# Mutations on a minibinder for a potassium uptake protein

The target is a potassium uptake protein from Actinomycetes, possibly shown as a single domain.

Target sequence: MRVVVAGAGNVGRSVARELLDNGHKVLLIEQLYRRYEPHTVPGADWLLADACELSAMEGAGIETADVLIAATGDDKSNLVVGLLAKSEFGVPRVVARINDIRNQWLFGQDWGIDVAVSTPGSLVAGIEGAIDVGHLVRLMTLRGAASS

Starting minibinder, the first template: NRRRRLRNRKIVISKKAVEEFKKKMKELLDDEDFKKFEKLLDDLLDKSKGNKDYYTINERDLNLFIVKMNKVIDDDDKFRQFMKLLEKLIKQQ

Folding the sequences together gives this model.
């Protein structure tokens, strides 16, 4: 699939790496020059732009994306990016990161968000998953080391 | 063309509700930001086919209005209040 990730902070980069590992094509859009570091995710395409700007999305070819993931640390931006992607460009699936639970009510179908993922909630789920599947994670690490 | 697949839903908004919305927004925003808001709102409403009591706007233009308001309102709390007021406006009977 072709996936666009808005925001190339730690979360955006981690998401991009996982998508690349699974064989997807990834474009990272980052507005801050200090975070524009293509060498940190060399398999992805990178664009230095403000994804909240209509012209930037046009220039990025967002209409060809199968999924847009708004993964910045700024909930206002994530809502606007998701809204533009769905409403203006017709991206079939819009996923948005929520950083502040007070904003969760904004991230629904009314504003074009198909899936909203709470970062605090995802952390809790990830911690619980790591506790439950900790043996599996360690086994996969050992198998990787033995194979290489 | 994915852009042409967008819903062209229409939203009907009473002129009285718009005036109440403007009044609330004046309390929320400082003078400079309120002028920017008024300009953006006027632009949105000028695209409307209305009558003396109502505006009719399409969903695309409303969404672009929200995008533009993101640039006007820096503060997250103010943006939440704006969105809450906007939801009341568009869902008002």
């Amino acid at each position: 699939m072709r996936v666009v990730v808005a925001g190339a902070g730690n979360v955006g980069r981690s998401v991009a790496r996982e998508l690349l590992d699974n064989g997807h094509k990834v474009l990272l859009i980052e507005q801050l020059y200090r975070r524009y570091e293509p060498h940190t995710v060399p398999g992805a395409d990178w664009l230095l732009a403000d994804a909240c700007e209509l012209s930037a999305m046009e220039g990025a070819g967002i209409e060809t994306a199968d999924v847009l993931i708004a993964a910045t640390g700024d909930d206002k931006s994530n809502l606007v990016v998701g809204l533009l992607a769905k409403s203006e460009f017709g991206v079939p699936r819009v996923v948005a990161r929520i950083n502040d639970i007070r904003n969760q009510w904004l991230f629904g179908q009314d504003w074009g968000i198909d899936v909203a993922v709470s970062t605090p909630g995802s952390l809790v789920a990830g911690i619980e998953g790591a506790i439950d599947v900790g043996h599996l994670v360690r086994l996969m690490t050992l198998r990787g080391a033995a194979s290489s | 063309n994915r852009r042409r697949r967008l819903r062209n839903r229409k939203i009907v908004i009473s002129k009285k509700a718009v005036e109440e919305f403007k009044k609330k927004m004046k309390e929320l925003l400082d003078d400079e930001d309120f002028k920017k808001f008024e300009k953006l709102l006027d632009d949105l409403l000028d695209k409307s086919k209305g009558n003396k009591d109502y505006y009719t706007i399409n969903e695309r233009d409303l969404n672009l209005f929200i995008v533009k308001m993101n640039k006007v309102i820096d503060d997250d709390d103010k943006f939440r209040q704006f969105m809450k007021l906007l939801e009341k406006l568009i869902k008002q009977q």

Every structure and every change in binding described here is a computer model's prediction, not a laboratory observation.

## E59→Q, K71→R and E87→T

What happens when helix 4 of the binder takes E59→Q and K71→R while helix 5 takes E87→T? The modelled interface improves, and all three mutations enter the template. E87 sits near the target's D110, a like charge, and hydrogen-bonds to its W111; T87 only lightly touches W105 and W111. R71 loses K71's salt bridge with the target's E53, while the binder's R80 gains one with D100. Easing the repulsion at D110 may help, but the three mutations arrive together, so none can claim the credit.

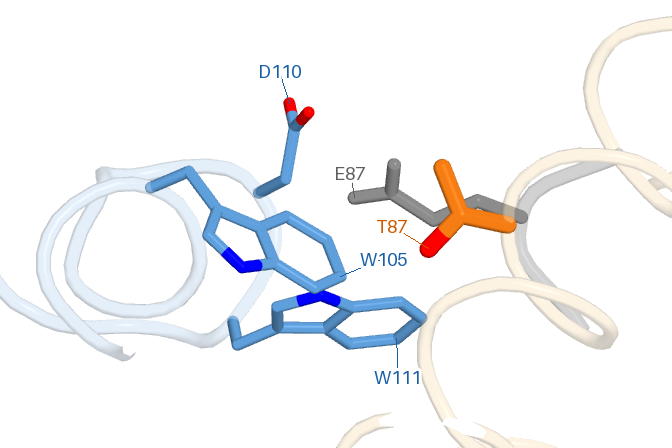
E87→T beside the target's W105, D110 and W111, with the old side chain gray, the new one orange and the target's residues blue. Throughout, dashed lines are the polar contacts of just the one model drawn; a bond that most other predictions lack is treated as absent in the text.

## R5→N, L64→N and D77→Y

Can the template take R5→N on helix 1, L64→N on helix 4 and D77→Y on helix 5? Computed binding goes down, and the template stays as it was. The whole pose shifts. L64 gives up its packing on the target's E88, and N5 and Y77 hold no lasting contact. Elsewhere, N63 and V67 lose packing on L83 and V80, and R80 loses its salt bridge with D100. Losing an oily side chain at 64 may contribute, but the mutations are not separated.

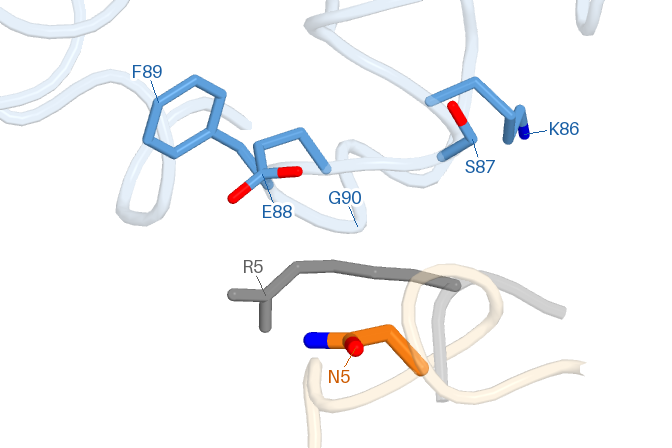
R5→N near the target's K86, S87, E88, F89 and G90.

## N1→D

Does a negative charge at the binder's first residue, N1→D, matter? By the model, the design is as likely to bind as before, and the template is unchanged. N1 lies in a loop, only grazing the target's G90 and P92, and D1 has no steady contact at all. A position that contributes so little probably has little to lose.

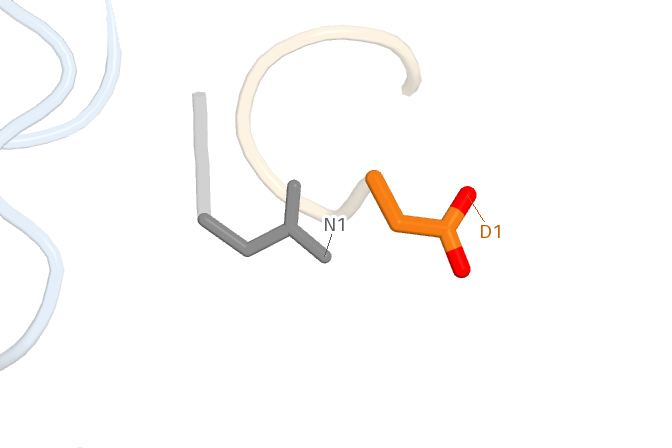
N1→D, with the old binder laid onto the new pose and no target residue close enough to draw.

## L6→E

What if an oily residue on helix 1 becomes acidic, as in L6→E? Computed binding stays level, so the template keeps L6. Neither side chain has a steady contact with the target in these models, which likely explains the indifference. N63 gains a hydrogen bond to the target's S87, without visible benefit.

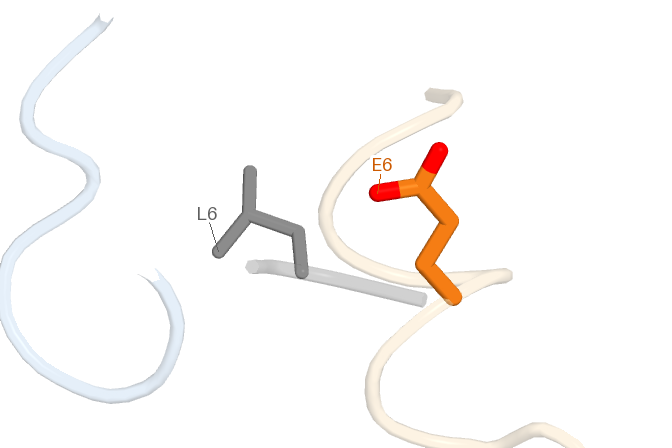
L6→E, with the old binder laid onto the new pose and no target residue close enough to draw.

## R2→K

R2→K, on helix 1, swaps one positive side chain for another. Does it change anything? The modelled interface is neither better nor worse, and R2 stays in the template. R2 only brushes the target's G90, whereas K2 hydrogen-bonds to Q109. R71 also gains a salt bridge with D50. The contacts look richer, yet the prediction doesn't move, and they don't explain why.

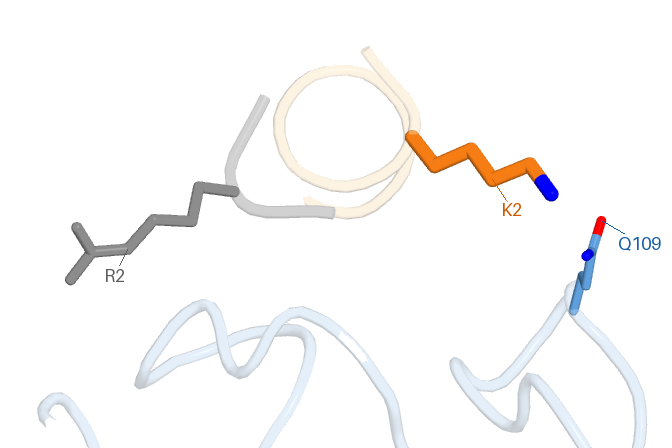
R2→K near the target's Q109, with the old binder laid onto the new pose.

## R60→Y

R60, on helix 4, packs on the target's E88 and forms a salt bridge with it. Would an aromatic ring do as well, through R60→Y? The design is far less likely to bind, by the model, and R60 remains. Y60 still packs on E88 but makes no polar contact with it. N63 picks up hydrogen bonds to S87 and E88, while V67 loses its packing on V80. The likely problem is a bulky ring that offers this acidic residue no polar contact of its own.

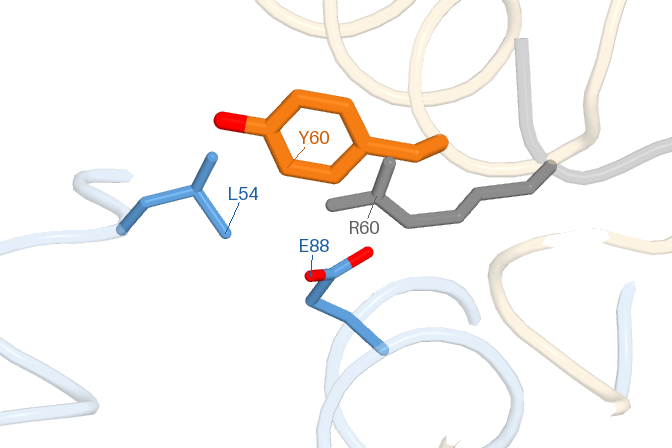
R60→Y near the target's L54 and E88.

## N63→L

One helical turn or so further on, N63 packs on the target's L83. Is a fully oily side chain, N63→L, an upgrade? Computed binding drops sharply, and the template keeps N63. L63 shifts its packing to S87 and W111, and L64 loses its hold on E88. R71 gains a salt bridge with D50, evidently not enough to compensate. An oily side chain against polar S87 may be a poor match.

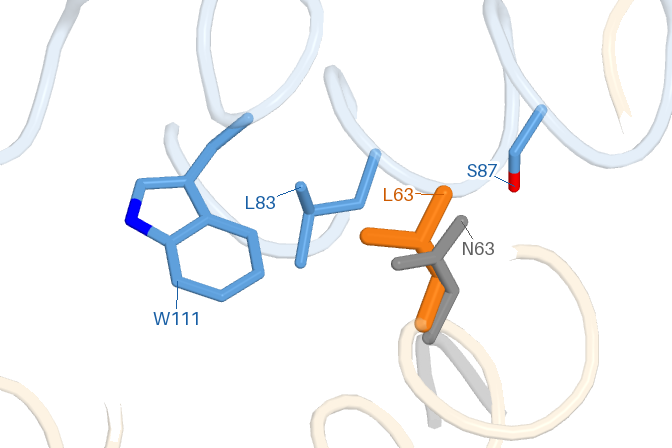
N63→L near the target's L83, S87 and W111.

## N70→Y

N70, also on helix 4, hydrogen-bonds to the target's K76 through both its backbone and its side chain, and packs on K76 and V80. What does N70→Y do? The modelled interface improves, and Y70 joins the template. The ring packs across C52, K76, S77 and V80 and hydrogen-bonds to S77. Nearby, R71 gains a salt bridge with D50, and D76 gains one with K76. The larger aromatic surface, with a polar group still in play, probably more than replaces the lost bonds.

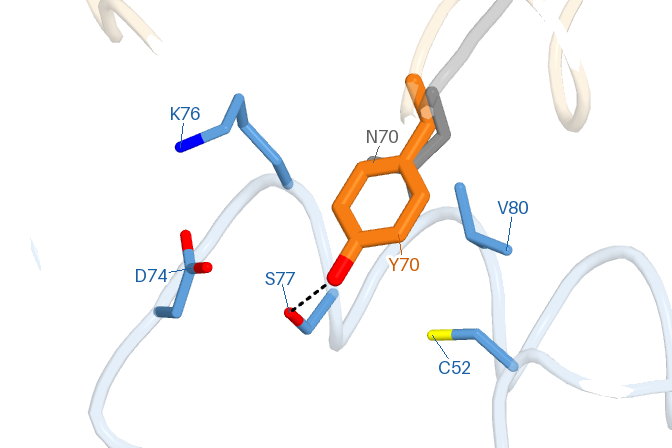
N70→Y among the target's C52, D74, K76, S77 and V80.

## Y70→T

If position 70 needs only a hydroxyl group, Y70→T should be enough. Is it? Computed binding falls steeply, and Y70 stays. T70 still packs on the target's V80, but the contacts with C52, K76 and S77 disappear, including the hydrogen bond to S77. Threonine is probably too small to cover this patch.

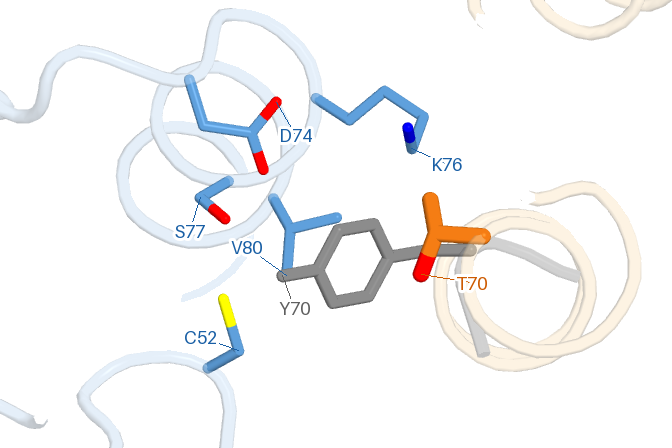
Y70→T among the target's C52, D74, K76, S77 and V80.

## I90→L

Near the end of helix 5, I90 packs on the target's W111. Does the shape of the oily side chain count, as tested by I90→L? Computed binding barely changes, so I90 is kept. L90 packs on the same tryptophan, and the two side chains are the same size and equally oily, which fits the result.

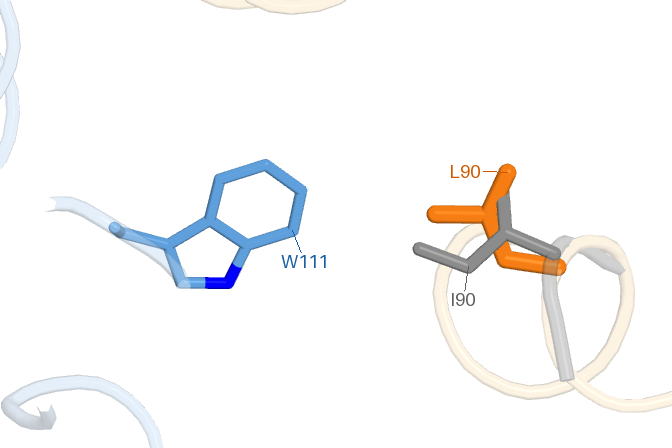
I90→L against the target's W111.

## D76→S

D76, on helix 5, faces mixed company: a salt bridge with the target's K76 and a like charge at its D74. What does removing the charge, D76→S, do? By the model, binding is no more and no less likely, and D76 stays. S76 only lightly touches both residues. Attraction and repulsion vanish together, so they may roughly cancel.

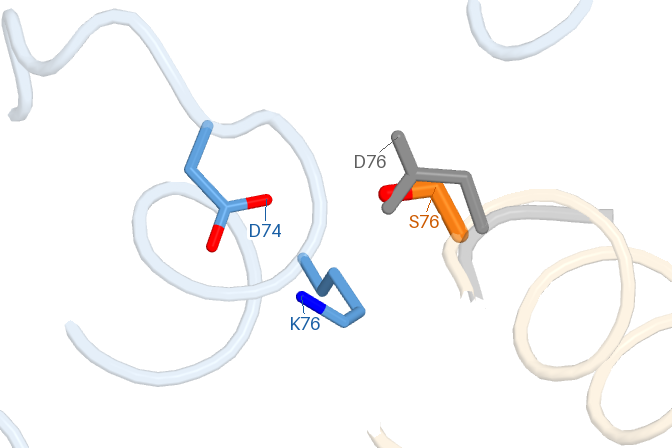
D76→S between the target's D74 and K76.

## R3→G, V67→T and K84→P

How does the template fare with R3→G on helix 1, V67→T on helix 4 and K84→P on helix 5? The modelled interface deteriorates, and none of the three is carried forward. G3 merely grazes the target's S87 to G90, T67 keeps L84 but loses V80, and P84 still packs on W105. Elsewhere, L62 comes away from W111 and R7 from S87. Proline fits poorly within a helix, which may add to the damage, but the mutations can't be told apart.

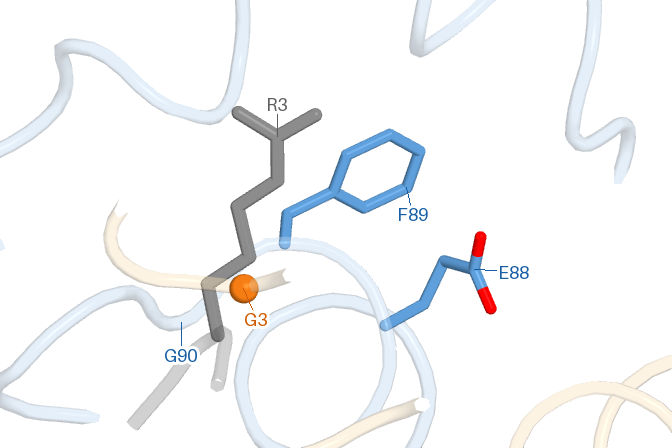
R3→G near the target's E88, F89 and G90, with the old binder laid onto the new pose.

## R3→Y

Taken alone, does position 3 need its positive charge, or will R3→Y serve? Computed binding holds steady, and the template keeps R3. Both side chains pack on the target's G90. Glycine has no side chain to attract a charge, so a ring may cover it equally well.

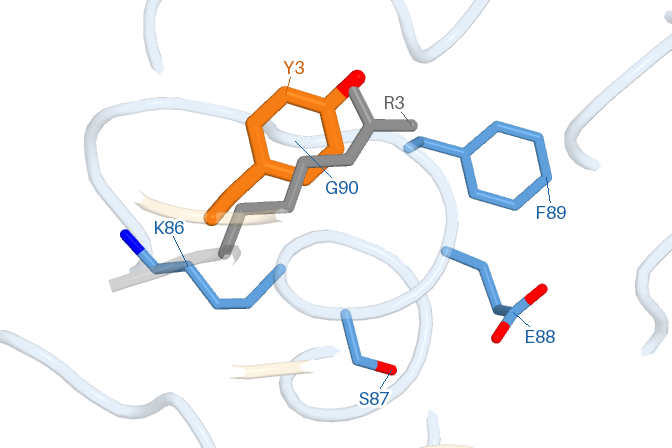
R3→Y near the target's K86, S87, E88, F89 and G90.

## R60→S

Position 60 returns, this time with a small polar residue. What does R60→S do to the salt bridge with the target's E88? The design is more likely to bind, by the model, and S60 enters the template. The salt bridge goes, but S60 hydrogen-bonds to E88. R7 moves its packing from S87 to E88, Q59 settles on S87, and N63 shifts from L83 to L84. Perhaps the smaller side chain makes room for these neighbors.

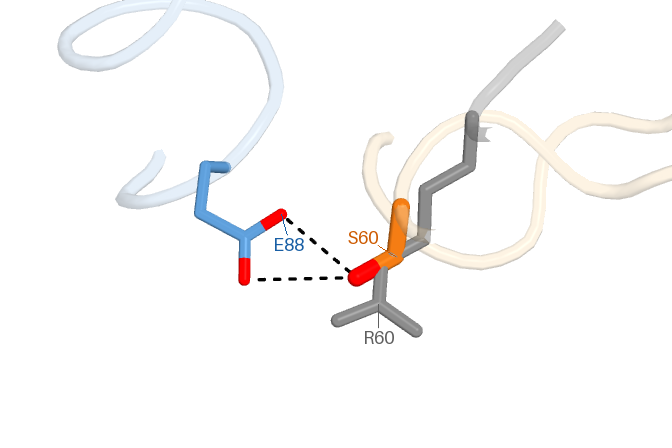
R60→S beside the target's E88.

## S60→H

Would a larger polar side chain in the same place, S60→H, add anything? The prediction stays where it was, and so does S60. H60 keeps the hydrogen bond to the target's E88 and adds packing on it, while D77 gains a salt bridge with R102. The preserved polar contact may be why binding holds, though the extra contacts bring no predicted gain.

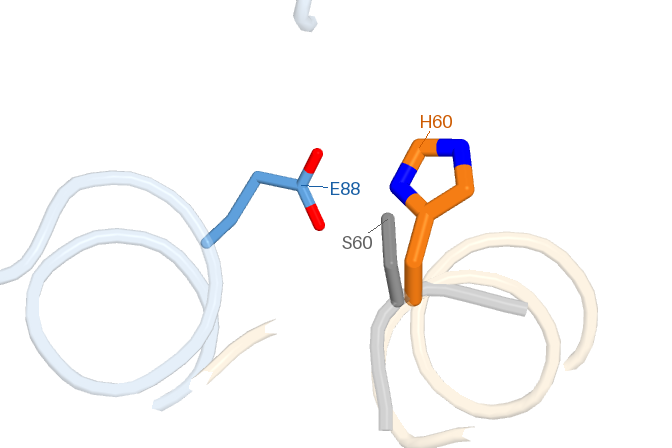
S60→H beside the target's E88.

## R7→I

R7, on helix 1, now packs on the target's E88 and forms a salt bridge with it. Can an oily side chain, R7→I, take over? Computed binding falls a long way, and R7 remains. I7 packs on S87 instead, and R3 loses its hydrogen bond to the backbone of E88 and its packing on F89. An uncharged, oily side chain can't replace the salt bridge, which is the likeliest reason.

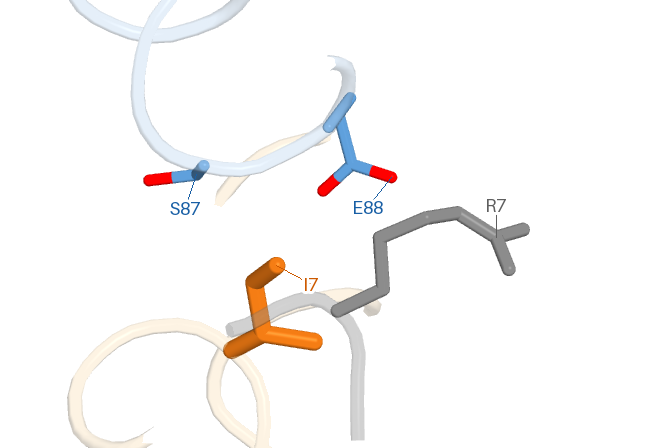
R7→I near the target's S87 and E88.

## L6→E, with Y70 and S60 in place

In the current template L6 packs on the target's S87. Does L6→E matter now? Again the computed binding is essentially unchanged, and L6 stays. E6 packs on S87 too, and N63 trades a hydrogen bond to the S87 side chain for one to its backbone. Contact with a small polar serine probably doesn't demand an oily partner.

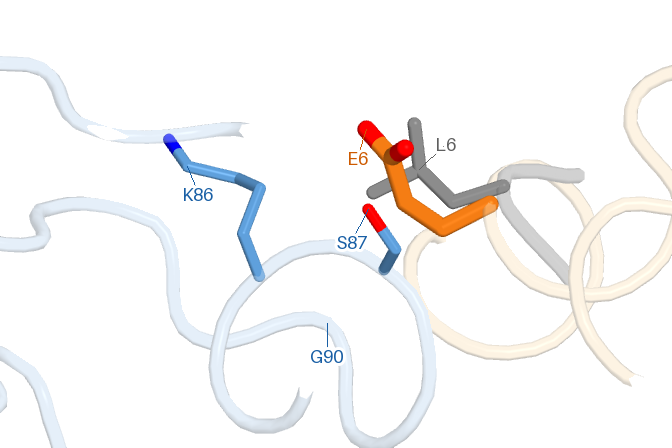
L6→E near the target's K86, S87 and G90.

## I90→L, with Y70 and S60 in place

Does I90→L behave as it did before? This time computed binding goes down, and I90 stays. L90 still packs on the target's W111, but L62 loses its packing there and K91 its packing on D110. D77 gains a salt bridge with R102. The direct contact looks the same, so any cost seems to come through the neighbors.

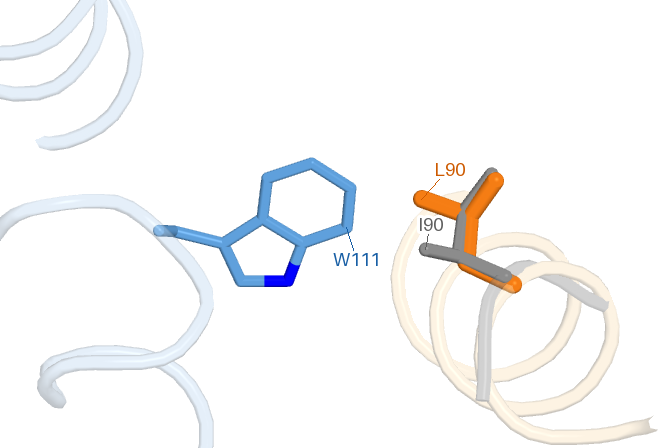
I90→L against the target's W111.

## The best design

The best design is the R60→S one, which carries E59→Q, K71→R, E87→T, N70→Y and R60→S. Its computed binding is far better than the starting design's, and the model is confident of the interface.

Best design: NRRRRLRNRKIVISKKAVEEFKKKMKELLDDEDFKKFEKLLDDLLDKSKGNKDYYTINQSDLNLFIVKMYRVIDDDDKFRQFMKLLTKLIKQQ

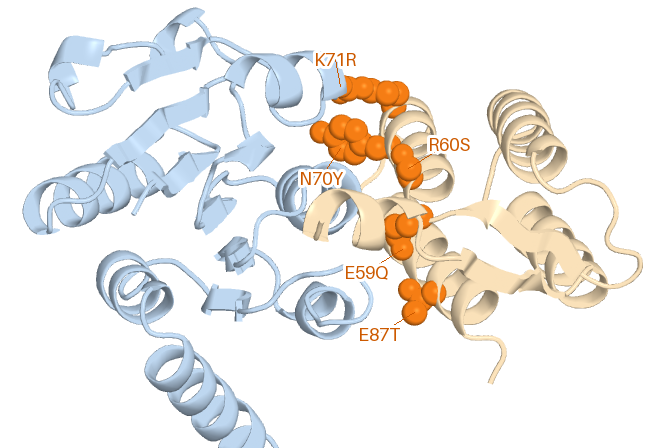
The whole final complex, with the target pale blue, the binder pale orange and the side chains that differ from the start shown as orange spheres.

## What this target wants from a binder

The predictions favor a binder whose helix 4 lies along the target's 76–88 stretch, with helices 1 and 5 on either side of the contact. The clearest position is 70, which wants a broad aromatic side chain with a polar group: tyrosine beats both asparagine and threonine.

Around the target's acidic E88, polarity matters. Position 7 favors arginine over isoleucine. Position 60 favors a side chain that can hydrogen-bond, with serine ahead of arginine, histidine level with serine, and tyrosine far behind arginine. Position 63 favors asparagine over leucine, so extra oiliness is not automatically useful here.

Oily side chains belong around the target's W111, where L62, I66, M83 and I90 gather in the final model. Isoleucine at 90 is the safer choice, since leucine is level in one template and worse in another. Positive side chains suit the acidic spots: R71 faces D50 and E53, and K91 faces D110. The gain that came with R71 and T87 was shared with Q59, so their separate worth is unknown.

Positions 1, 2, 6 and 76 tolerate the single changes tried, as position 3 does tyrosine, so they offer little predicted leverage. The losses with N5, N64 and Y77, and with G3, T67 and P84, are warnings about those combinations, not verdicts on each residue.